# Fitting an antibody to a Bacillus AbrB-family protein

How can an antibody cover greasy side chains when charged and polar groups lie right beside them? Burying hydrocarbon is favorable, but burying a charge without a partner is costly. That is the problem posed by the strands and loops of this site on an AbrB/MazE/SpoVT family DNA-binding domain-containing protein from Bacillus.

Target: MTIIKKIDKNGQITIPKDMLRELNFKDGLFVSVYRRQHLIIIEQKVNDAVSQCVLRNGRVSVPVELRYLLKIDNFTRLEVNVCLSTQKVFIKPLLQ

Starting antibody Fv: VH: EVQLQQSGAELVRPGALVKLSCKASGFIFTDYSIHWVKQRPEQGLELIGWINPGNGKTIYDPKFQDKASITADTSSNTAYLQLSSLTSEDTAVYYCAREYDIDLGYWGQGTTLTVSS VL: DIKMTQSPSSMSASLGESVTITCKASRDIAKVLSWYQQKPWKSPKTLIYYASYLNDGVPSRFSGSGSGQDYSLTISSLESDDTATYYCLQGYSKIGTFGSGTKLELK

Modelled complex:
């Protein structure tokens, strides 16, 4: 089942609780947020303290450069899915 | 450049144990899961399981739970597939593959295992 | 747990034709599916990821579509180099499942 979200005014997206539980992603986890073509990917960074994206209260900041490149604003519908076999969250901006 | 170099072909007897290796280069070994795939002729591709070398987590397909053991050595950037109690059903090509977000984007060349009496 | 039903198991087609290969999942896999090409004696290569995204270096005559339980790979303008076996893979569950494969031969 596809989950639709929008980015908040602080540039953050809330990851569904069920997805966080399936991934065992805990509050305070360091994550990488990056792009592959038109997908935004969120993954756990192991032993990389340089990555400054932090999962807090189920929310993750989407970097400004990614929002610019993918033309994401507060009204953009974002399709959110999880790949459990690779332990990553996928976010696809839906064009309107 | 991402590379997965697998160990050479193996010819073993039934009941034996074998350990296949997959040496990684060109990426941070602890950042990516390594998946093992079995291929017999006529049977296609089967996922055996995967390991996260960064934390040691392993996941197995139930069919292989009692057959396979997946490990990783971060000092040598090498993943291993150990197969026990070998039978003719274990004769196959075994691949290691590195995840690439959602897909298995990088594959080793495969190791042929032949179990013969 | 998730069964992937891939069809057809084999097919023959002529150069320049278009063919479609399908995979049906036993449950909704939310587009978490990839397509692979494997040539004889070679390891598989990714063609399509996330159901419809073309992997880098793959010709645009390959395309993927689908959602929910139903997915397809279409190869247009077939070339002799397309002789291979094609597999889908679902990544929705913790352990992925390959389809049984489709062997494509050019006449």
């Amino acid at each position: 089942m596809t989950i639709i979200k929008k980015i908040d005014k602080n540039g953050q997206i809330t990851i569904p609780k069920d997805m966080l539980r399936e991934l065992n992603f805990k509050d305070g986890l360091f994550v990488s947020v990056y792009r592959r073509q038109h997908l935004i990917i969120i993954e756990q960074k192991v032993n990389d303290a340089v990555s400054q994206c932090v999962l807090r209260n189920g929310r993750v900041s989407v970097p400004v450069e990614l929002r610019y490149l993918l033309k994401i604003d507060n009204f953009t519908r974002l399709e959110v899915n999880v790949c459990l076999s690779t332990q990553k969250v996928f976010i696809k901006p839906l064009l309107q | 450049e991402v590379q997965l170099q697998q160990s050479g072909a193996e010819l073993v007897r039934p009941g034996a144990l074998v350990k296949l290796s997959c040496k990684a280069s060109g990426f941070i070994f602890t950042d990516y899961s390594i998946h093992w795939v079995k291929q017999r002729p006529e049977q296609g591709l089967e996922l055996i399981g995967w390991i996260n070398p960064g934390n040691g987590k392993t996941i197995y397909d139930p069919k292989f739970q009692d057959k396979a053991s997946i490990t990783a050595d971060t000092s040598s950037n090498t993943a291993y597939l150990q197969l026990s109690s070998l039978t003719s059903e274990d004769t196959a090509v075994y691949y290691c593959a590195r995840e690439y977000d959602i897909d298995l984007g990088y594959w080793g060349q495969g190791t042929t295992l032949t179990v013969s009496s | 747990d998730i069964k992937m039903t891939q069809s057809p198991s084999s097919m023959s087609a002529s150069l320049g034709e278009s063919v479609t290969i399908t995979c049906k999942a036993s449950r909704d896999i939310a587009k978490v599916l990839s397509w692979y090409q494997q040539k004889p004696w070679k390891s598989p290569k990714t063609l399509i990821y996330y159901a419809s995204y073309l992997n880098d270096g793959v010709p645009s005559r390959f395309s993927g579509s689908g959602s929910g339980q139903d997915y397809s790979l279409t190869i247009s303008s077939l070339e002799s180099d397309d002789t291979a076996t094609y597999y889908c893979l679902q990544g929705y569950s913790k352990i992925g499942t390959f389809g049984s494969g489709t062997k494509l031969e050019l006449k």

Residues are numbered sequentially along each chain, without an antibody numbering scheme. All structures and binding outcomes here are computed, and none is measured. Each trial modifies the best design so far and is compared with it.

## Trial 1

What happens with light-chain V32->W + S93->L?

Result: Predicted affinity decreases sharply. Originally V32 rests against target C83, and the backbone of S93 hydrogen-bonds to that of target S85. The variant cannot be placed reliably; tryptophan may be too large here, though leucine could share the blame.

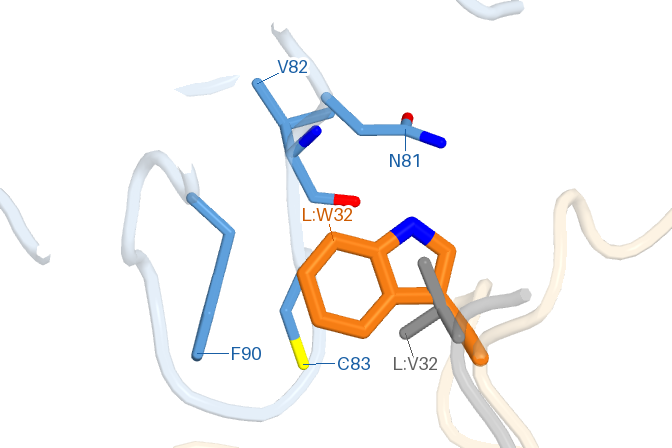
Light-chain V32->W near target C83 and F90, with the old side chain gray, the new one orange and target residues blue. Dashes in these pictures mark polar contacts in a single prediction; the text counts only contacts that most of the models share.

## Trial 2

How does heavy-chain D101->K + light-chain D56->L + S93->D fare?

Result: The modelled interface deteriorates. In CDR-H3, lysine trades the aspartate's salt bridges with target R36 and K88 for one with target E43, probably a poor exchange beside those basic residues. D93 keeps the backbone bond, and L56 finds no lasting partner.

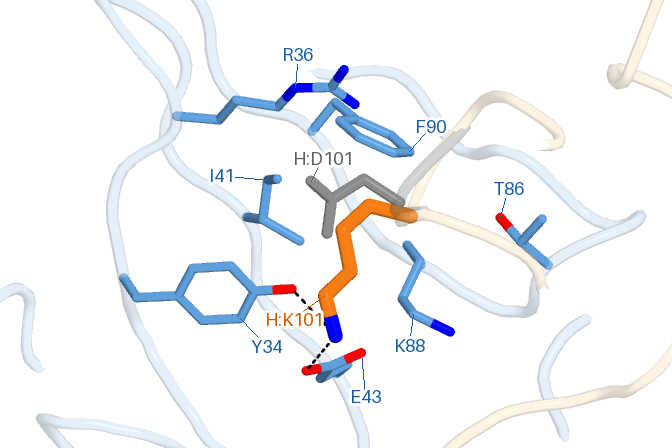
Heavy-chain D101->K among target Y34, R36, E43 and K88.

## Trial 3

What follows from heavy-chain I102->F + D103->V + light-chain V32->I?

Result: The set is predicted to be very harmful, and the pose becomes uncertain. I102 and V32 both lay against target C83, so enlarging them may crowd it. Valine also cannot reproduce D103's salt bridge to target R36.

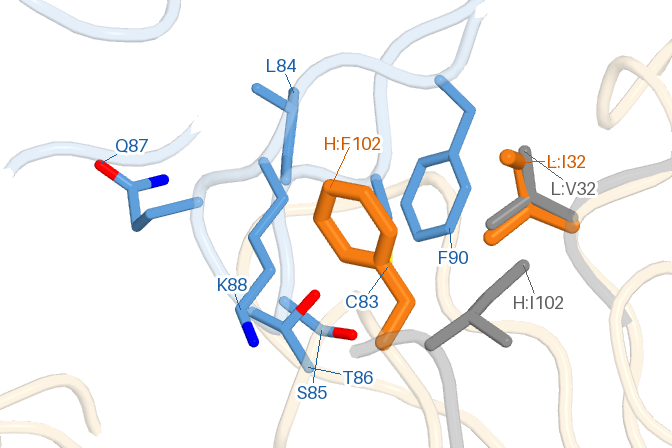
Heavy-chain I102->F + light-chain V32->I, overlaid on the earlier pose near target C83 and F90.

## Trial 4

What do the amides of heavy-chain D101->N + light-chain Y49->N do?

Result: Predicted affinity decreases steeply, with no dependable arrangement of the complex. Asparagine keeps D101's shape without its charge. It is also much shorter than framework Y49, which hydrogen-bonded to target R36 and Q37. Both replacements plausibly weaken the hold on R36.

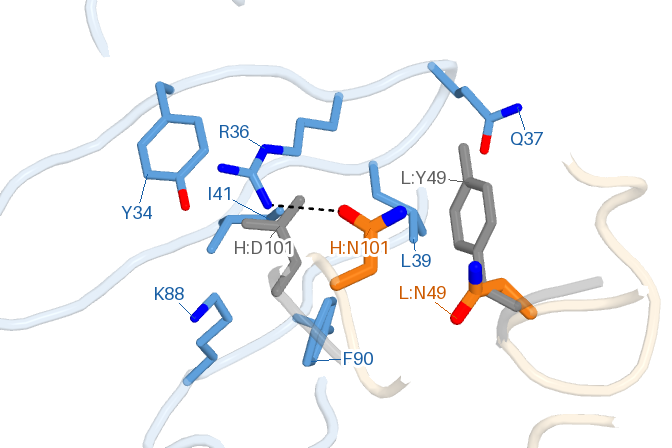
Heavy-chain D101->N + light-chain Y49->N around target R36, Q37 and K88.

## Trial 5

What comes of heavy-chain Y100->T + light-chain G91->R?

Result: The modelled interface deteriorates greatly. Threonine gives up Y100's packing and backbone bond with target R36. In CDR-L3, arginine retains a bond to target S85 but loses glycine's backbone pairing with target L84 and S85, suggesting that this close approach leaves little room for a side chain.

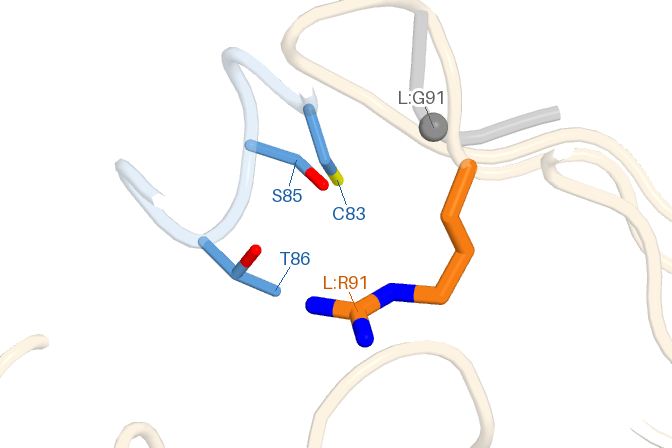
Light-chain G91->R beside target C83, S85 and T86.

## Trial 6

How does the light chain take Y49->S + Y92->N + K94->F?

Result: A large decrease in affinity is predicted. Serine loses Y49's contacts with target R36, Q37 and L39, phenylalanine only grazes target L84 where K94 packed, and position 92 stays marginal. The missing tyrosine at 49 is a likely contributor.

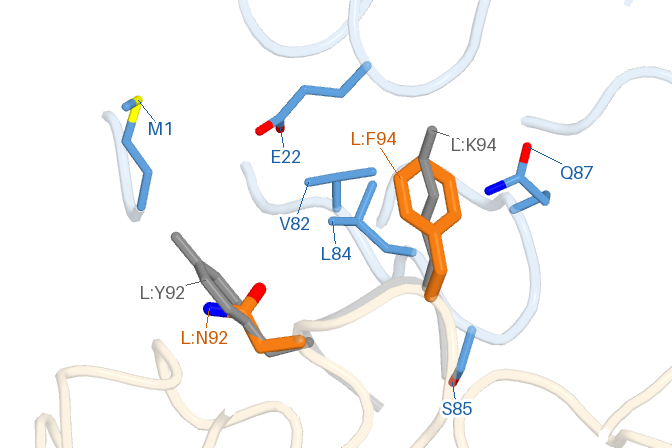
Light-chain K94->F + Y92->N near target M1, V82, L84 and S85.

## Trial 7

Where does heavy-chain E99->T + D103->A + light-chain G91->L lead?

Result: The combination is predicted to be severely harmful and yields no trustworthy pose. It removes the acids that paired with target K88 and R36, and adds bulk where G91 met the target backbone. Any of these could be responsible.

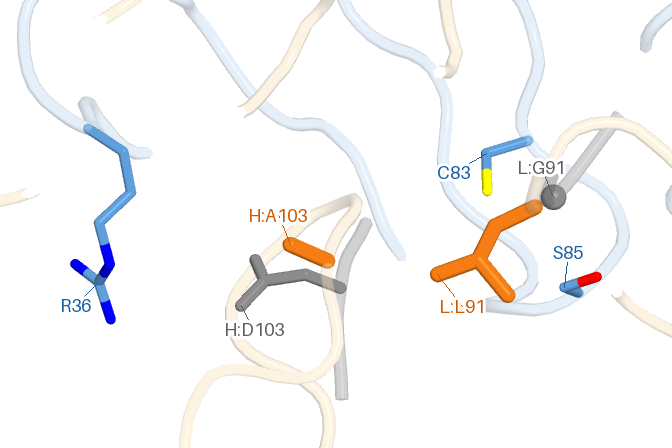
Light-chain G91->L + heavy-chain D103->A with target R36, C83 and S85.

## Trial 8

What is the effect of light-chain V32->F + Y92->F?

Result: Predicted affinity decreases. F32 extends valine's contact with target C83 to N81, V82 and F90, while F92 remains peripheral. However, the backbone bond from light-chain A30 to target N81 disappears, so the ring may be displacing its neighbors.

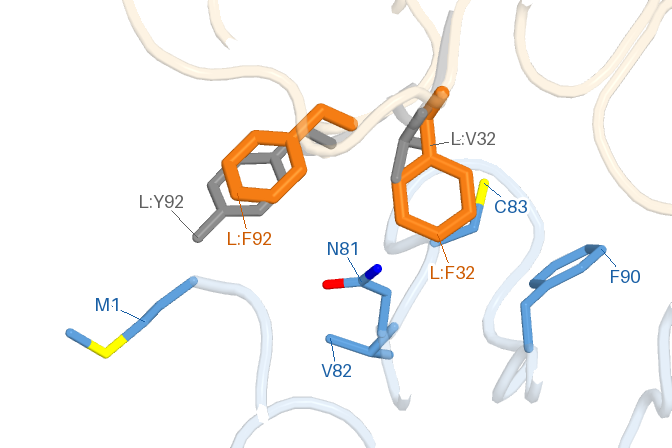
Light-chain V32->F + Y92->F near target N81, V82, C83 and F90.

## Trial 9

What does heavy-chain E99->Q + D103->Y bring?

Result: The modelled interface deteriorates badly, and the antibody's placement is unresolved. Both new side chains can form hydrogen bonds, but neither can restore the salt bridges to target K88 and R36. Polarity alone seems insufficient for this pair.

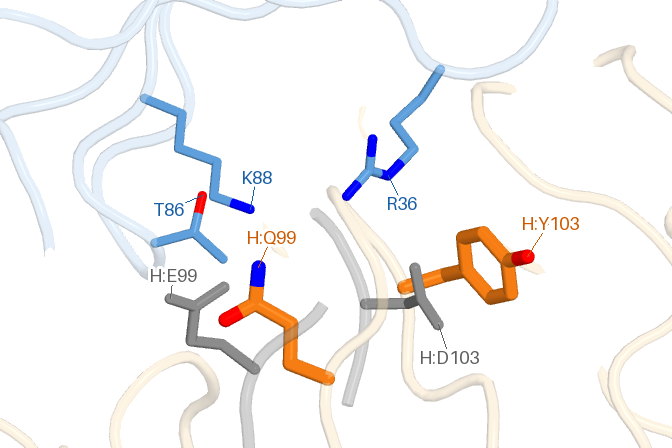
Heavy-chain E99->Q + D103->Y near target R36, T86 and K88.

## Trial 10

How about heavy-chain D31->F + light-chain Y50->Q + D56->I?

Result: Predicted affinity decreases substantially. F31 gains packing on target K45 and N47, and I56 still only brushes target Q37. Glutamine keeps Y50's contact with target L39 but loses its packing on K92 and hydrogen bonds to E79 and N81, which probably outweighs the gain.

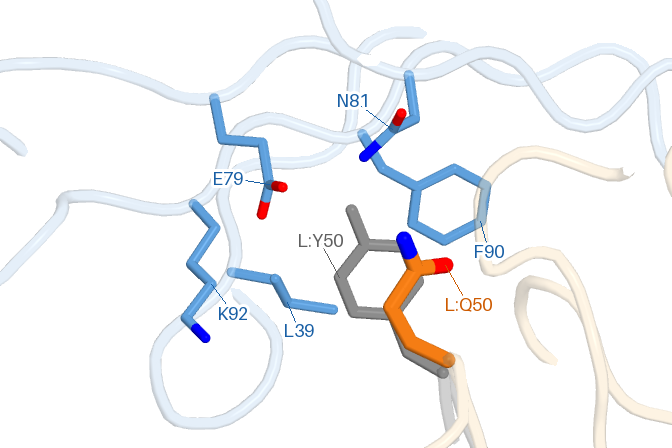
Light-chain Y50->Q facing target L39, E79, N81 and K92.

## Trial 11

What happens with heavy-chain Y100->K + light-chain G96->A?

Result: The pair is predicted to be helpful and is carried forward. Lysine preserves tyrosine's packing and backbone bond with target R36, despite the like charge. A96, like glycine, hardly reaches target S85, and heavy-chain D101 loses its salt bridge to target K88. These contacts do not explain the gain.

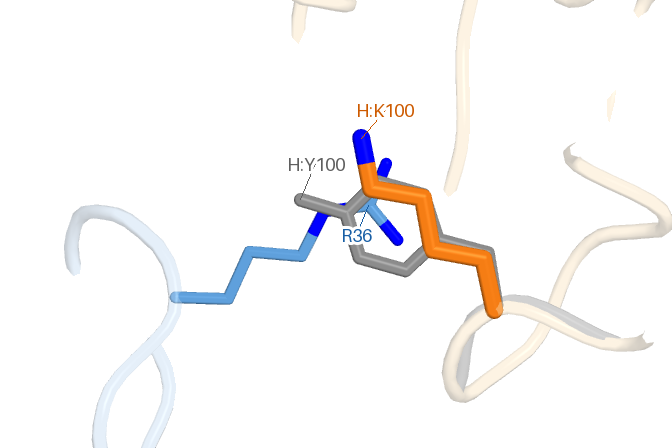
Heavy-chain Y100->K alongside target R36.

## Trial 12

What changes with heavy-chain E99->D + light-chain A30->Q?

Result: The pair is predicted to be harmless, but without a clear gain it is not kept. The shorter acid still bridges to target K88. Glutamine adds packing and a hydrogen bond at target M1, while heavy-chain T30 loses its bond to target N47, perhaps offsetting this.

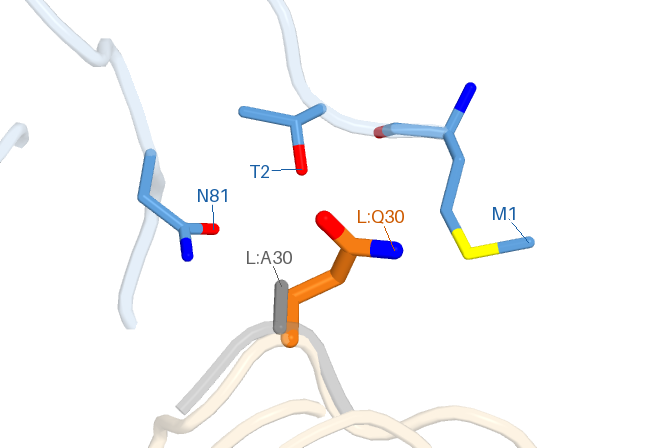
Light-chain A30->Q near target M1, T2 and N81.

## Trial 13

How does heavy-chain D103->E + light-chain A30->Q + Y92->L perform?

Result: Predicted affinity increases, and all three replacements are kept. Glutamate maintains the salt bridge to target R36, and Q30 again reaches target M1. L92 exchanges tyrosine's bond to M1 for backbone pairing with target L84, which may seat CDR-L3 better. No single replacement can be credited.

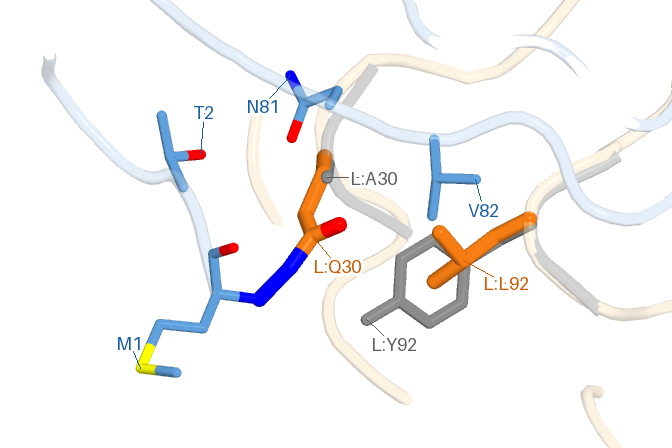
Light-chain A30->Q + Y92->L near target M1, N81 and V82.

## Trial 14

What follows from heavy-chain D31->L + light-chain L54->F + L92->Y?

Result: The modelled interface deteriorates. L31 swaps packing on target K45 and V46 for a backbone bond to K45, and F54 keeps the backbone bond to target Q37. Restoring tyrosine loses the pairing with target L84, consistent with leucine suiting position 92.

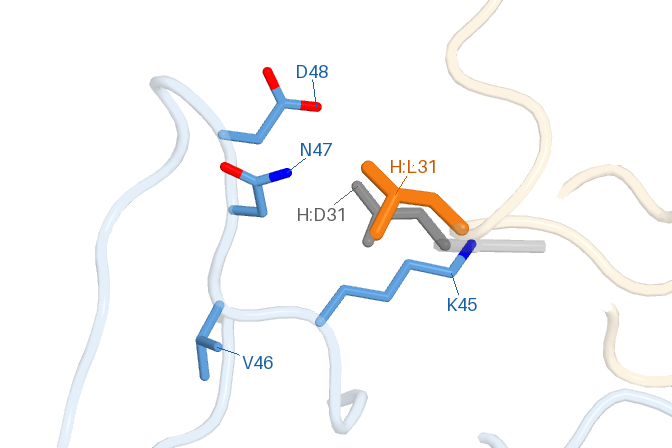
Heavy-chain D31->L beside target K45, V46 and N47.

## Trial 15

What comes of heavy-chain Y32->E + light-chain Q30->L + K31->Q?

Result: These replacements are predicted to be highly harmful. E32 brings a negative charge near target E43, where tyrosine had no stable contact. L30 loses the hydrogen bonds to target M1 and N81, and Q31 loses the salt bridge to target E79. Each plausibly worsens the polar match.

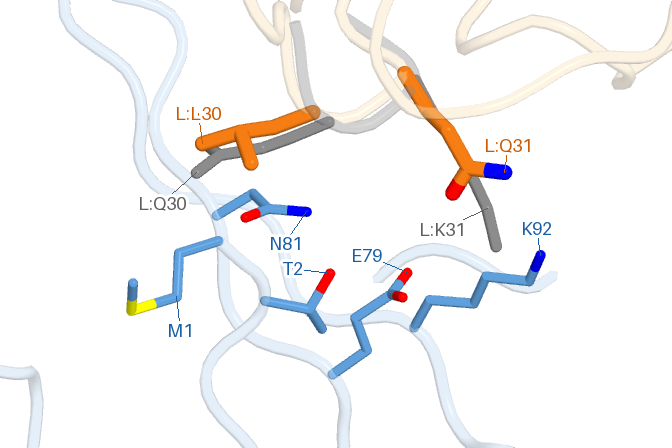
Light-chain Q30->L + K31->Q near target M1, E79 and N81.

## Trial 16

What is the effect of heavy-chain N52->I + E99->D + light-chain K31->R?

Result: The modelled interface improves, making this the best design so far. In CDR-H2, isoleucine packs on target Q87, which asparagine did not engage, and nearby heavy-chain K57 gains a hydrogen bond to it. D99 keeps target K88 while avoiding glutamate's close approach to E43, and R31 retains target E79. The gain may come from extending the interface while preserving these charge pairs.

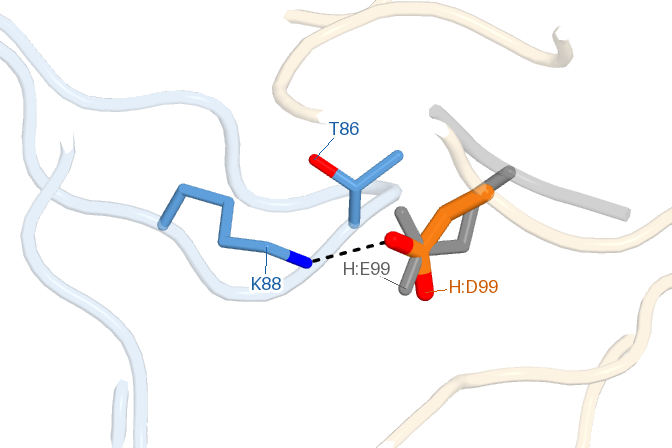
Heavy-chain E99->D beside target T86 and K88.

## Trial 17

How does heavy-chain G54->Y + light-chain Q30->L fare?

Result: Predicted affinity decreases. Tyrosine packs on target V46, which glycine only skimmed, but heavy-chain I52 and K57 let go of target Q87. Leucine loses glutamine's side-chain hydrogen bonds to target M1 and N81. Together these losses appear to exceed the new packing.

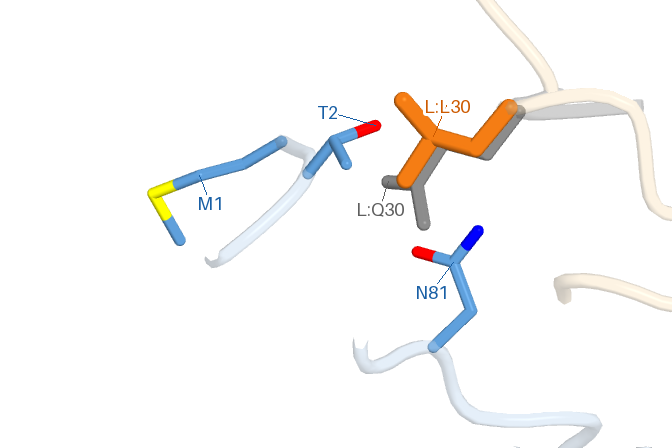
Light-chain Q30->L near target M1, T2 and N81.

## Trial 18

Where does heavy-chain D99->G + D101->I + light-chain S93->P lead?

Result: Predicted affinity decreases drastically, and no credible pose emerges. The acids that paired with target K88 and R36 are gone. Proline also lacks a backbone NH and may disrupt the pairing with target S85.

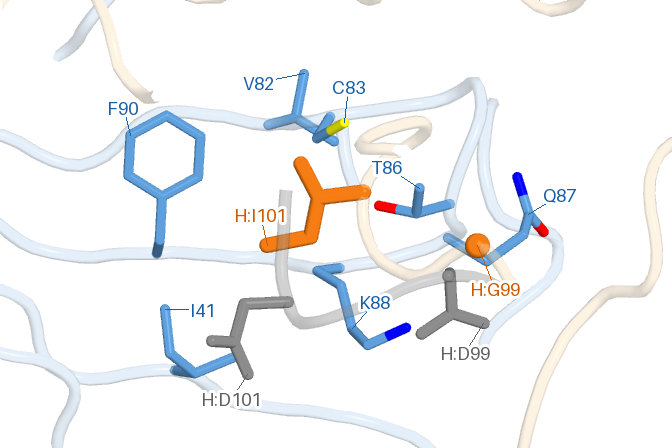
Heavy-chain D101->I + D99->G, overlaid on the earlier pose near target I41, T86 and K88.

## What this target wants

The best design overall comes from trial 16, with a confidently modelled interface and a large predicted improvement over the start. It carries heavy-chain N52->I + E99->D + Y100->K + D103->E and light-chain A30->Q + K31->R + Y92->L + G96->A.

Final antibody: VH: EVQLQQSGAELVRPGALVKLSCKASGFIFTDYSIHWVKQRPEQGLELIGWIIPGNGKTIYDPKFQDKASITADTSSNTAYLQLSSLTSEDTAVYYCARDKDIELGYWGQGTTLTVSS VL: DIKMTQSPSSMSASLGESVTITCKASRDIQRVLSWYQQKPWKSPKTLIYYASYLNDGVPSRFSGSGSGQDYSLTISSLESDDTATYYCLQGLSKIATFGSGTKLELK

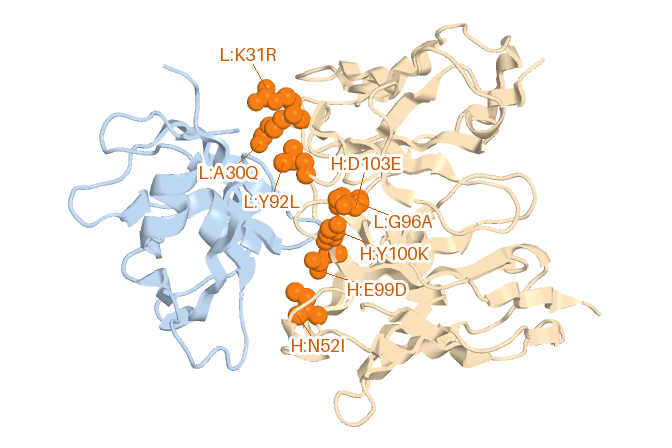
The final complex, with the target pale blue, the antibody pale orange and side chains that differ from the start as orange spheres.

Because the replacements come in groups, preferences at single positions are inferences. The predictions favor acids at heavy-chain 99, 101 and 103, facing target K88 and R36, and modest aliphatic side chains at heavy-chain 102 and light-chain 32 over target C83 and F90. They favor light-chain Y49 and Y50, which combine packing with hydrogen bonds, and a CDR-L3 whose G91, L92 and S93 pair with the backbone of target L84 and S85.

At the edges, they favor a basic residue at light-chain 31 for target E79, glutamine over leucine at light-chain 30, and heavy-chain I52 against target Q87. They argue against neutralizing the CDR-H3 acids, shrinking the two tyrosines, enlarging light-chain 32 or 91, and adding negative charge near target E43.